The target was a bacterial surface-adhesin protein E-like domain-containing protein.

Target sequence: MKNIFIMSLFAFFVASSVSEGADWLHFVDSMQGDRCYIDVDSIERTAPDTMKVIRKVEPEHSQDIASLVSSLEMDCKGSRIKSIEETTYFKNGTTQTSRGNNQFRKINPDDLDEALLELVCSLKKM

Starting minibinder: NDEELKEILDLVEDLIDAVKEIREDNSDDDDKVEQLSALIDFLEDMKDTIKKFMGNDHGFNAVSQFFTWLELFFMLFVEVMSQ

In silico complex, binder last:
Amino acid sequence: MKNIFIMSLFAFFVASSVSEGADWLHFVDSMQGDRCYIDVDSIERTAPDTMKVIRKVEPEHSQDIASLVSSLEMDCKGSRIKSIEETTYFKNGTTQTSRGNNQFRKINPDDLDEALLELVCSLKKM
Amino acid sequence: NDEELKEILDLVEDLIDAVKEIREDNSDDDDKVEQLSALIDFLEDMKDTIKKFMGNDHGFNAVSQFFTWLELFFMLFVEVMSQ
């Protein structure tokens, strides 16, 4: 009884805070204060142990860059990440898109990539 | 900090128990049972991840990410239950 009531109140509060068309979900902050977001609707399993996600980083200490948006592929079994495409959004309104490395690399332990991989890979069964 | 992570861990354990009860209440709907089982697995992964980050230094605020895990859980839970 109490658990069901508490879940209902919590779900209502959470649903109210995630309400609209921008699909950027704040996920984690770097030690330098950079804000990291994921595009929830972009999360996709492309193979049994491979996930894709679009990530946005808003740097705290940049005068020129508004955000960095990366299309990433994750190897959940090998704990590796690959950048497919990177777009830099500048504060002056211009953009620059470049192709990512397109090679899997090992994530660093206790890094933002580890937190990202744990979250995105936990969704692969959904 | 580990105290806050422990509080979230306790909450997640309670959520797992609640979702298991809801799954039992929906045992006549095979699709809901399968989706609720996937949500329980997601919560179990959250527990394991919380334990992984406990007691270790890390380059980010570990606690805030788990509020995002909870947000995702409730979004998915509402979607499952609204079918």
């Amino acid at each position: 009884m109490k658990n069901i009531f508490i879940m209902s109140l919590f779900a209502f509060f959470v649903a109210s805070s995630v309400s609209e068309g921008a699909d950027w979900l704040h996920f984690v902050d770097s030690m330098q204060g950079d804000r990291c977001y994921i595009d929830v609707d972009s999360i996709e399993r492309t193979a049994p142990d491979t996930m894709k996600v679009i990530r946005k980083v808003e740097p705290e200490h940049s005068q020129d860059i508004a955000s960095l948006v990366s299309s990433l592929e994750m190897d959940c079994k090998g704990s590796r990440i690959k950048s497919i495409e990177e777009t830099t959004y500048f504060k002056n309104g211009t953009t620059q898109t470049s192709r990512g490395n397109n090679q899997f690399r090992k994530i660093n332990p206790d890094d933002l990539d580890e937190a990202l991989l744990e979250l995105v890979c936990s969704l692969k069964k959904m | 900090n580990d105290e806050e992570l422990k509080e979230i861990l306790d909450l997640v354990e309670d959520l797992i128990d609640a979702v298991k009860e809801i799954r039992e209440d929906n045992s006549d709907d095979d699709d809901k049972v399968e989706q609720l089982s996937a949500l329980i697995d997601f919560l179990e992964d959250m527990k394991d991840t919380i334990k992984k980050f406990m007691g270790n230094d890390h380059g980010f605020n570990a606690v805030s990410q788990f509020f995002t895990w909870l947000e995702l859980f409730f979004m998915l839970f509402v979607e499952v239950m609204s079918q």

Every structure and binding outcome described here was predicted by computer, and none was measured.

The first design put methionine in place of Phe74, in the binder's third helix. In the modelled complex, it bound about as favorably as the start. Either side chain rested against the target's Phe10, suggesting that this hydrophobic contact did not require a ring. Phe74 stayed.

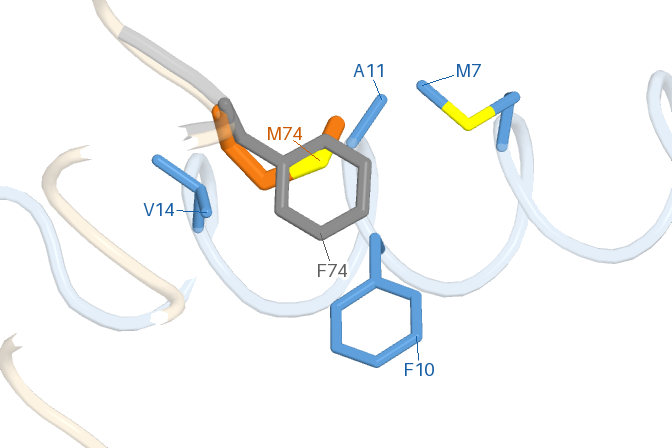
Methionine (new, orange) in place of Phe74 (old, gray), with target residues including Phe10 and Val14 in blue. Throughout, dashed lines are the polar contacts of just the one model drawn; the text counts only contacts that most of the models share.

Swapping in phenylalanine for Gln65, also in the third helix, was predicted to make a far stronger binder. Glutamine had leaned on the target's Phe27, whereas the ring also reached Val28, Ala115 and Leu119. These nonpolar residues come from a strand and a helix, and a large hydrophobic side chain probably filled the space between them. This became the best design so far.

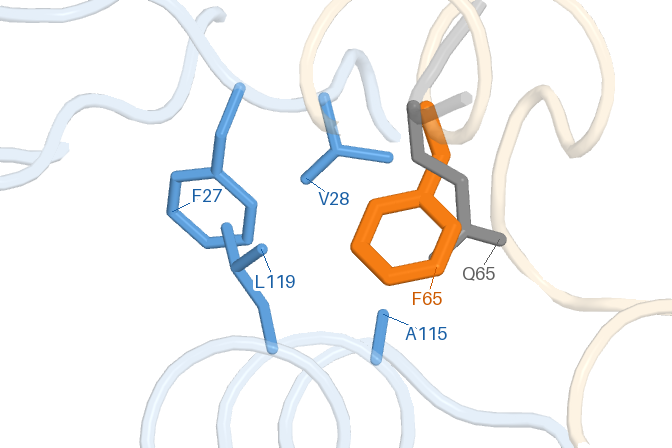
Phenylalanine in place of Gln65, with the target's Phe27, Val28, Ala115 and Leu119.

With that design as the baseline, glutamine in place of the neighboring Ser64 raised predicted affinity. Serine had only grazed the target's Phe27. The longer glutamine lay against Val28 and Asp29 on the target's strand and hydrogen-bonded to Asp29's backbone and side chain. Fuller contact with the strand may explain the gain, and Gln64 was carried forward with Phe65.

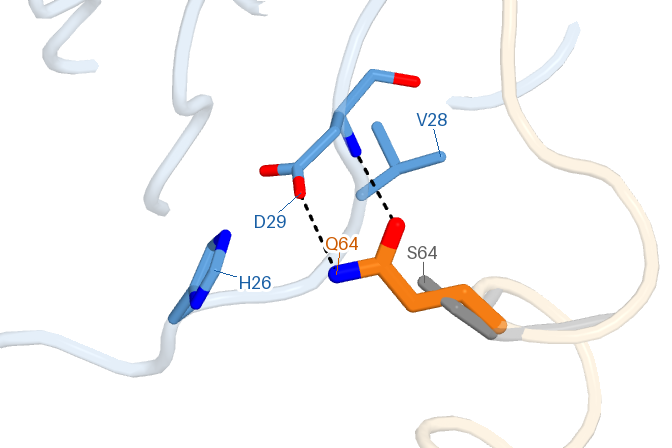
Glutamine in place of Ser64, with the target's His26, Val28 and Asp29.

With valine in place of Trp69 in the third helix, recognition of the target was expected to deteriorate. Tryptophan had covered Glu118, Leu119 and Ser122 on a target helix, while valine hardly reached Leu119. Although hydrophobic, valine was apparently too small for this surface, and Trp69 was kept.

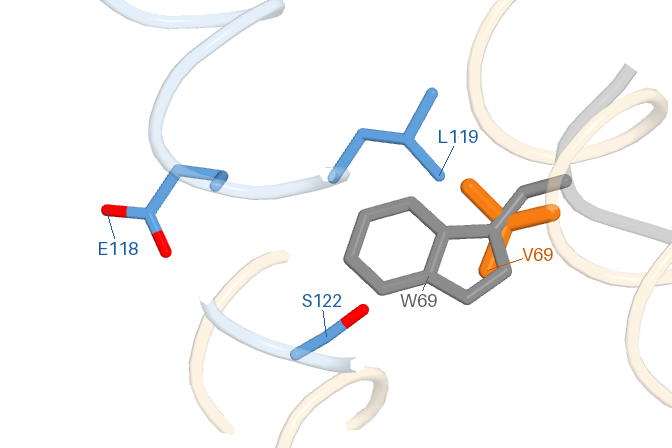
Valine in place of Trp69, with the target's Glu118, Leu119 and Ser122.

As a result of putting glutamine back in place of the binder's Phe65, computed affinity decreased sharply. Glutamine still met the target's Val28 and Ala115, even hydrogen-bonding to the Ala115 backbone, but lost Phe27 and Leu119. The polar bond seemed a poor substitute for a ring buried among nonpolar residues, and Phe65 remained.

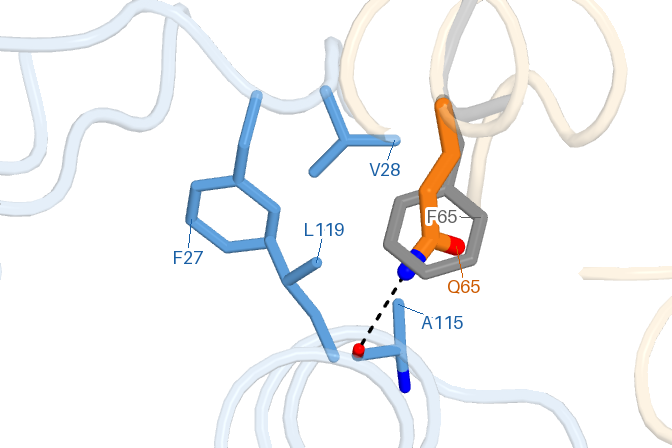
Glutamine in place of Phe65, with the target's Phe27, Val28, Ala115 and Leu119.

The next design had proline in place of Asp41 in the second helix and phenylalanine in place of Leu72 in the third. In the model, it bound less favorably than the best design so far. The ring added contact with the target's Leu25 and Val40, but proline removed a salt bridge to the target's Lys125. Proline also tends to disrupt helices, though neither substitution could be blamed individually. Both were dropped.

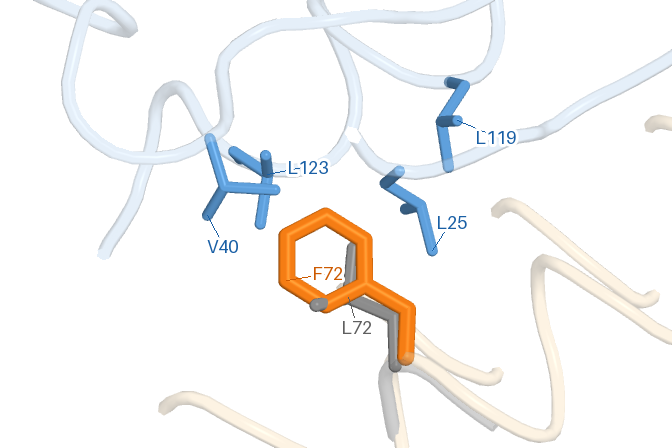
Phenylalanine in place of Leu72, with the target's Leu25, Val40, Leu119 and Leu123.

Swapping in asparagine for Asp17 in the first helix and threonine for Asn61 in the loop before the third helix left a weaker predicted binder. Position 17 lost a faint contact with the target's Lys2. Threonine kept the backbone pairing with the target's Asp29 and added a hydrogen bond there, while the binder's Gln64 lost its bond to that side chain. These small shifts offered no clear explanation, and neither substitution was kept.

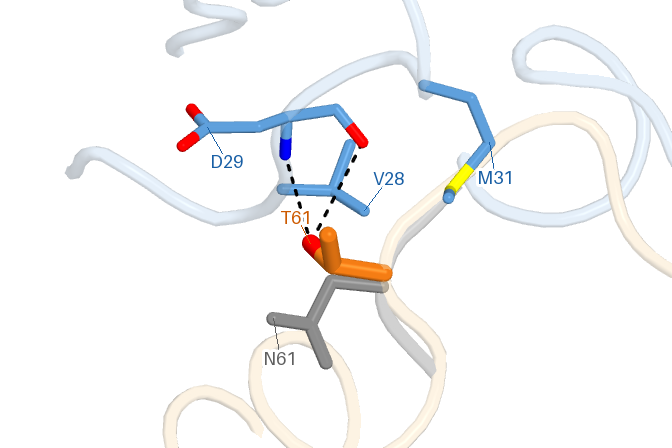
Threonine in place of Asn61, with the target's Val28, Asp29 and Met31.

Relative to the best design so far, tyrosine in place of Phe53 in the second helix lowered predicted affinity. Tyrosine stayed against the target's Glu114 and gained a hydrogen bond to it. However, the binder's Thr49, His58 and Gln64 lost hydrogen bonds to the target's Glu118, Asp110 and Asp29, respectively. Accommodating the hydroxyl may have unsettled the interface, and Phe53 stayed.

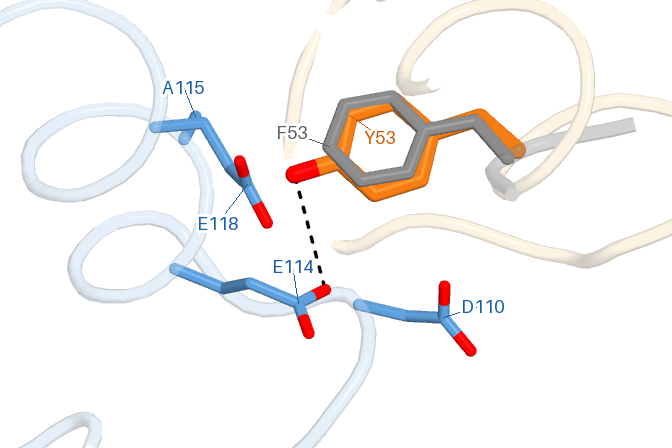
Tyrosine in place of Phe53, with the target's Asp110, Glu114, Ala115 and Glu118.

With tryptophan in place of Leu39 in the second helix and methionine in place of Phe65 in the third, modelled recognition deteriorated greatly. Tryptophan touched the target's Met126, as leucine had. Methionine held on to the target's Val28 and Ala115 but missed Phe27 and Leu119. That echoed the return to glutamine and pointed to position 65, although the bulky tryptophan could have contributed. The pair was discarded.

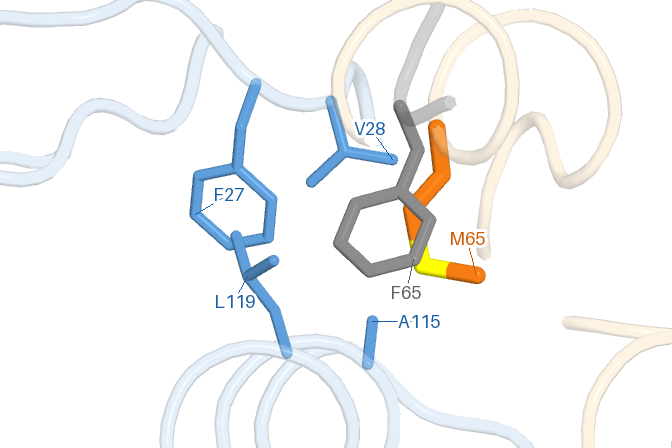
Methionine in place of Phe65, with the target's Phe27, Val28, Ala115 and Leu119.

As a result of arginine in place of Asn56 in the loop and glycine in place of Thr68 in the third helix, predicted affinity increased. Asparagine had scarcely reached the target's Asp110, whereas the long, positively charged arginine formed salt bridges with Asp110 and Glu114. Glycine gave up most of threonine's contact with the target's Leu25 and Phe27, including a hydrogen bond. Charge pairing was a plausible source of the gain, but neither substitution was tested alone. Both joined the best design so far.

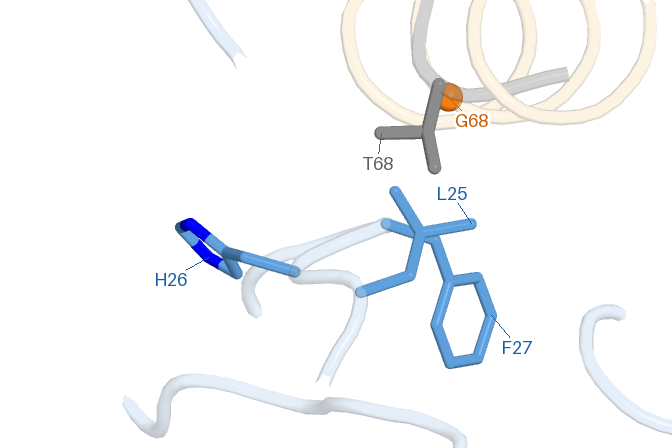
Glycine in place of Thr68, with the target's Leu25, His26 and Phe27.

A design with tyrosine in place of Asp41 in the second helix bound about as favorably in the model as this new baseline. Tyrosine lay against the target's Lys125 without aspartate's salt bridge, suggesting that the charge pair was dispensable. Asp41 was retained.

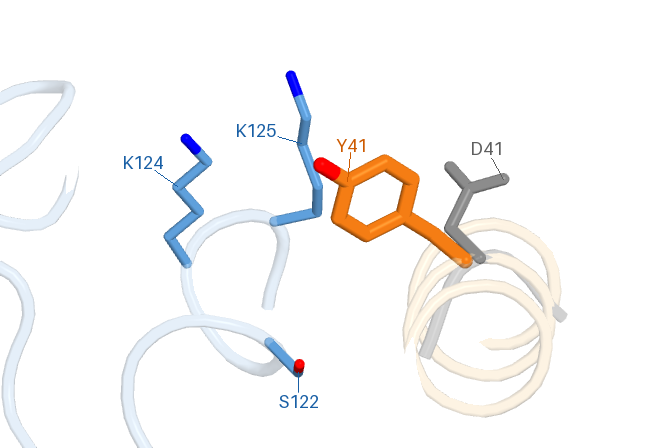
Tyrosine in place of Asp41, with the target's Ser122, Lys124 and Lys125.

Swapping in glycine for Phe60 in the binder's loop was predicted to leave a far weaker binder. The ring had nestled among the target's Val28, Asp110, Asp111, Leu112 and Ala115, and glycine made no lasting contact. The binder's His58 and Gly59 also lost hydrogen bonds to Asp110. Phe60 probably anchored this stretch of loop, and it was kept.

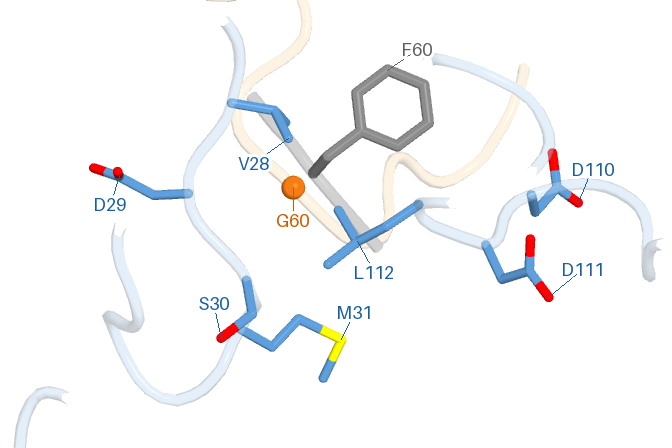
Glycine in place of Phe60, with target residues including Val28, Asp110, Asp111 and Leu112.

Against the best design so far, proline in place of Arg56 together with tyrosine in place of Phe60, both in that loop, lowered computed affinity. Tyrosine preserved the ring's contacts and added a hydrogen bond to the target's Glu114. Proline lost the salt bridges to the target's Asp110 and Glu114, and the binder's Lys52 lost its bridge to Glu114 too. This fitted a role for positive charge here, though a cost from tyrosine could not be excluded. Neither was adopted.

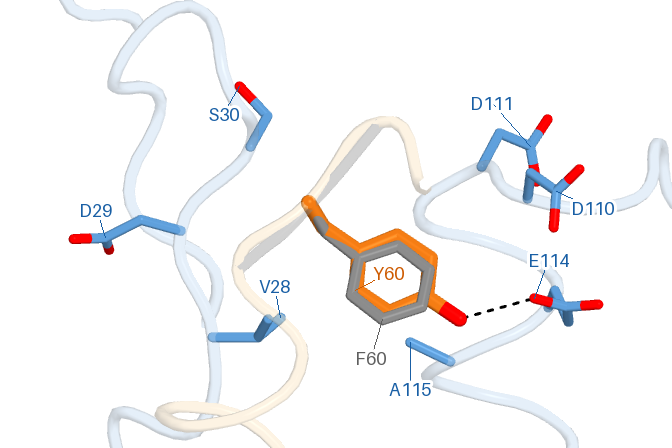
Tyrosine in place of Phe60, with target residues including Val28, Asp110, Glu114 and Ala115.

With glutamine in place of Asp41 in the second helix and tyrosine in place of Glu71 in the third, recognition was expected to continue largely unaltered. Glutamine only brushed the target's Lys125. Tyrosine still met the target's Leu25 but lost Phe13 and a hydrogen bond to Ser17. Either those contacts mattered little or the effects cancelled, and the best design so far stood.

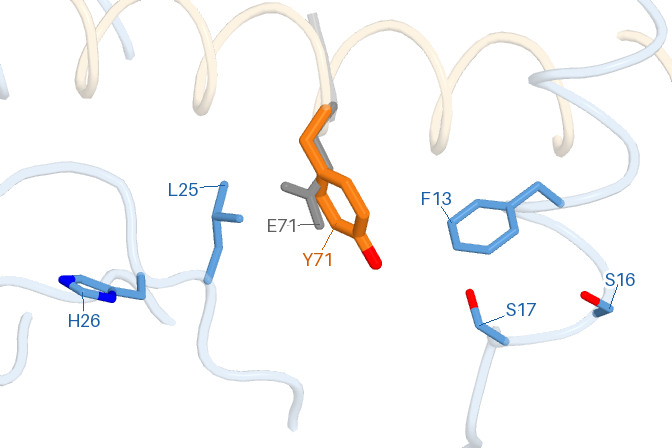
Tyrosine in place of Glu71, with target residues including Phe13, Ser17 and Leu25.

After leucine went in place of Ala38 in the second helix and glutamine in place of Asn61 in the loop, predicted affinity roughly held. Leucine reached the target's Lys125 as well as Met126. Glutamine kept the backbone bond to the target's Asp29 and settled against Asp29 and Met31. The extra contact brought no evident benefit, and neither substitution was carried forward.

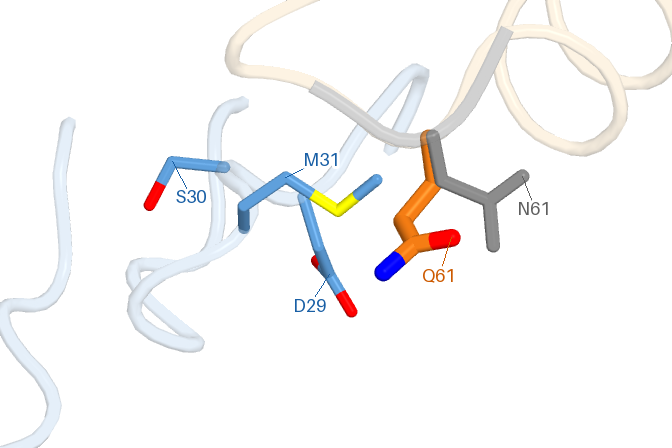
Glutamine in place of Asn61, with the target's Asp29, Ser30 and Met31.

In the modelled complex, a design with methionine in place of Phe42 in the second helix bound about as favorably as the best design so far. Phenylalanine had spanned the target's Leu119, Ser122 and Leu123, while methionine kept only Leu123. A flexible hydrophobic side chain seemed sufficient, perhaps helped by a new hydrogen bond from the binder's Trp69 to Ser122. Phe42 stayed.

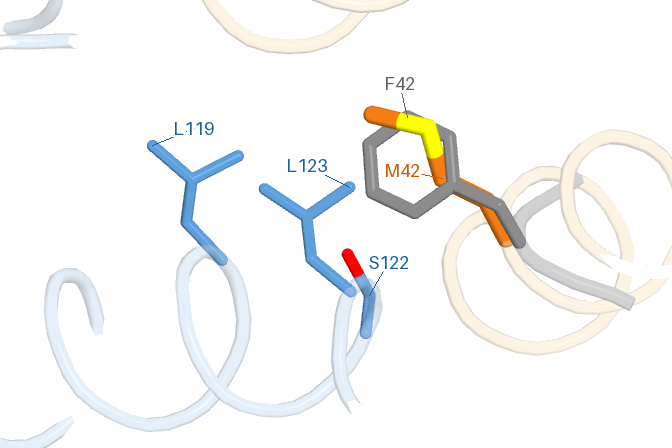
Methionine in place of Phe42, with the target's Leu119, Ser122 and Leu123.

Swapping in valine for Gln64 in the third helix was predicted to leave a roughly equal binder. Valine kept contact with the target's Val28 but made no hydrogen bonds to Asp29. Glutamine's earlier advantage over serine may therefore have owed more to reaching Val28 than to those bonds. Gln64 was retained.

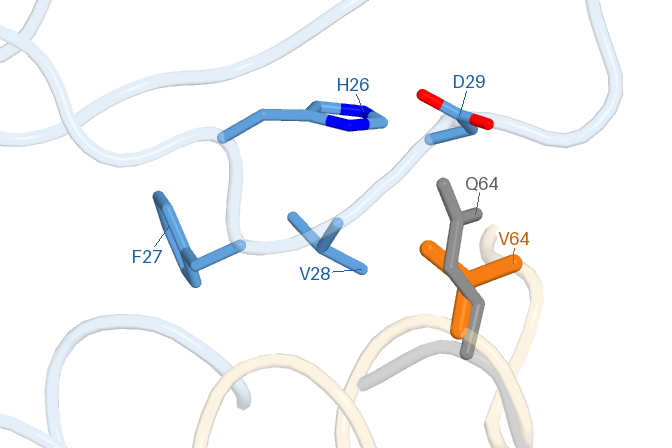
Valine in place of Gln64, with the target's His26, Phe27, Val28 and Asp29.

The best design overall carried arginine in place of Asn56, glutamine in place of Ser64, phenylalanine in place of Gln65 and glycine in place of Thr68. It was predicted to bind far better than the start, with a confidently modelled interface.

Final sequence: NDEELKEILDLVEDLIDAVKEIREDNSDDDDKVEQLSALIDFLEDMKDTIKKFMGRDHGFNAVQFFFGWLELFFMLFVEVMSQ

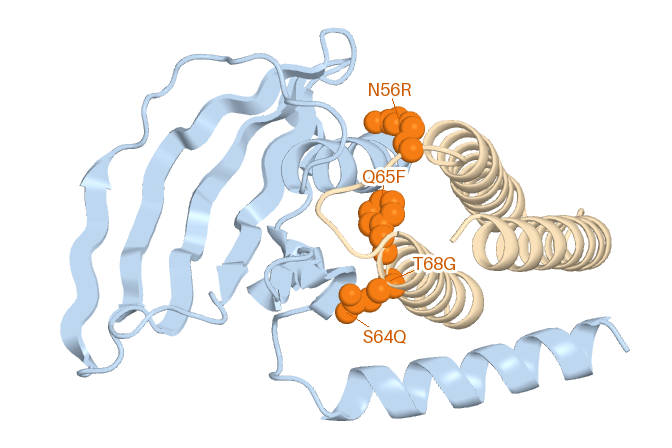
The whole final complex, with the target in pale blue, the binder in pale orange and side chains that differ from the start as orange spheres.

For this target, the predictions favored large aromatic side chains at binder positions 60, 65 and 69. Phe60 and Phe65 bridged the target's strand around Val28 and its helix around Ala115, while Trp69 covered the surface around Leu119. Position 64 did well with a side chain that reached the target's Val28, either glutamine or valine. Arginine at 56, facing the target's acidic Asp110 and Glu114, also appeared to be favored, although that evidence came only from paired substitutions.

Binder positions 42 and 74 tolerated methionine, and position 41 managed without its salt bridge. The predictions argued most strongly against glycine at 60 or giving up the ring at 65, and also against valine at 69 and tyrosine at 53. Both designs that introduced proline fared worse, though each carried another substitution. Overall, the models favored keeping the aromatic anchors seated over adding hydrogen bonds.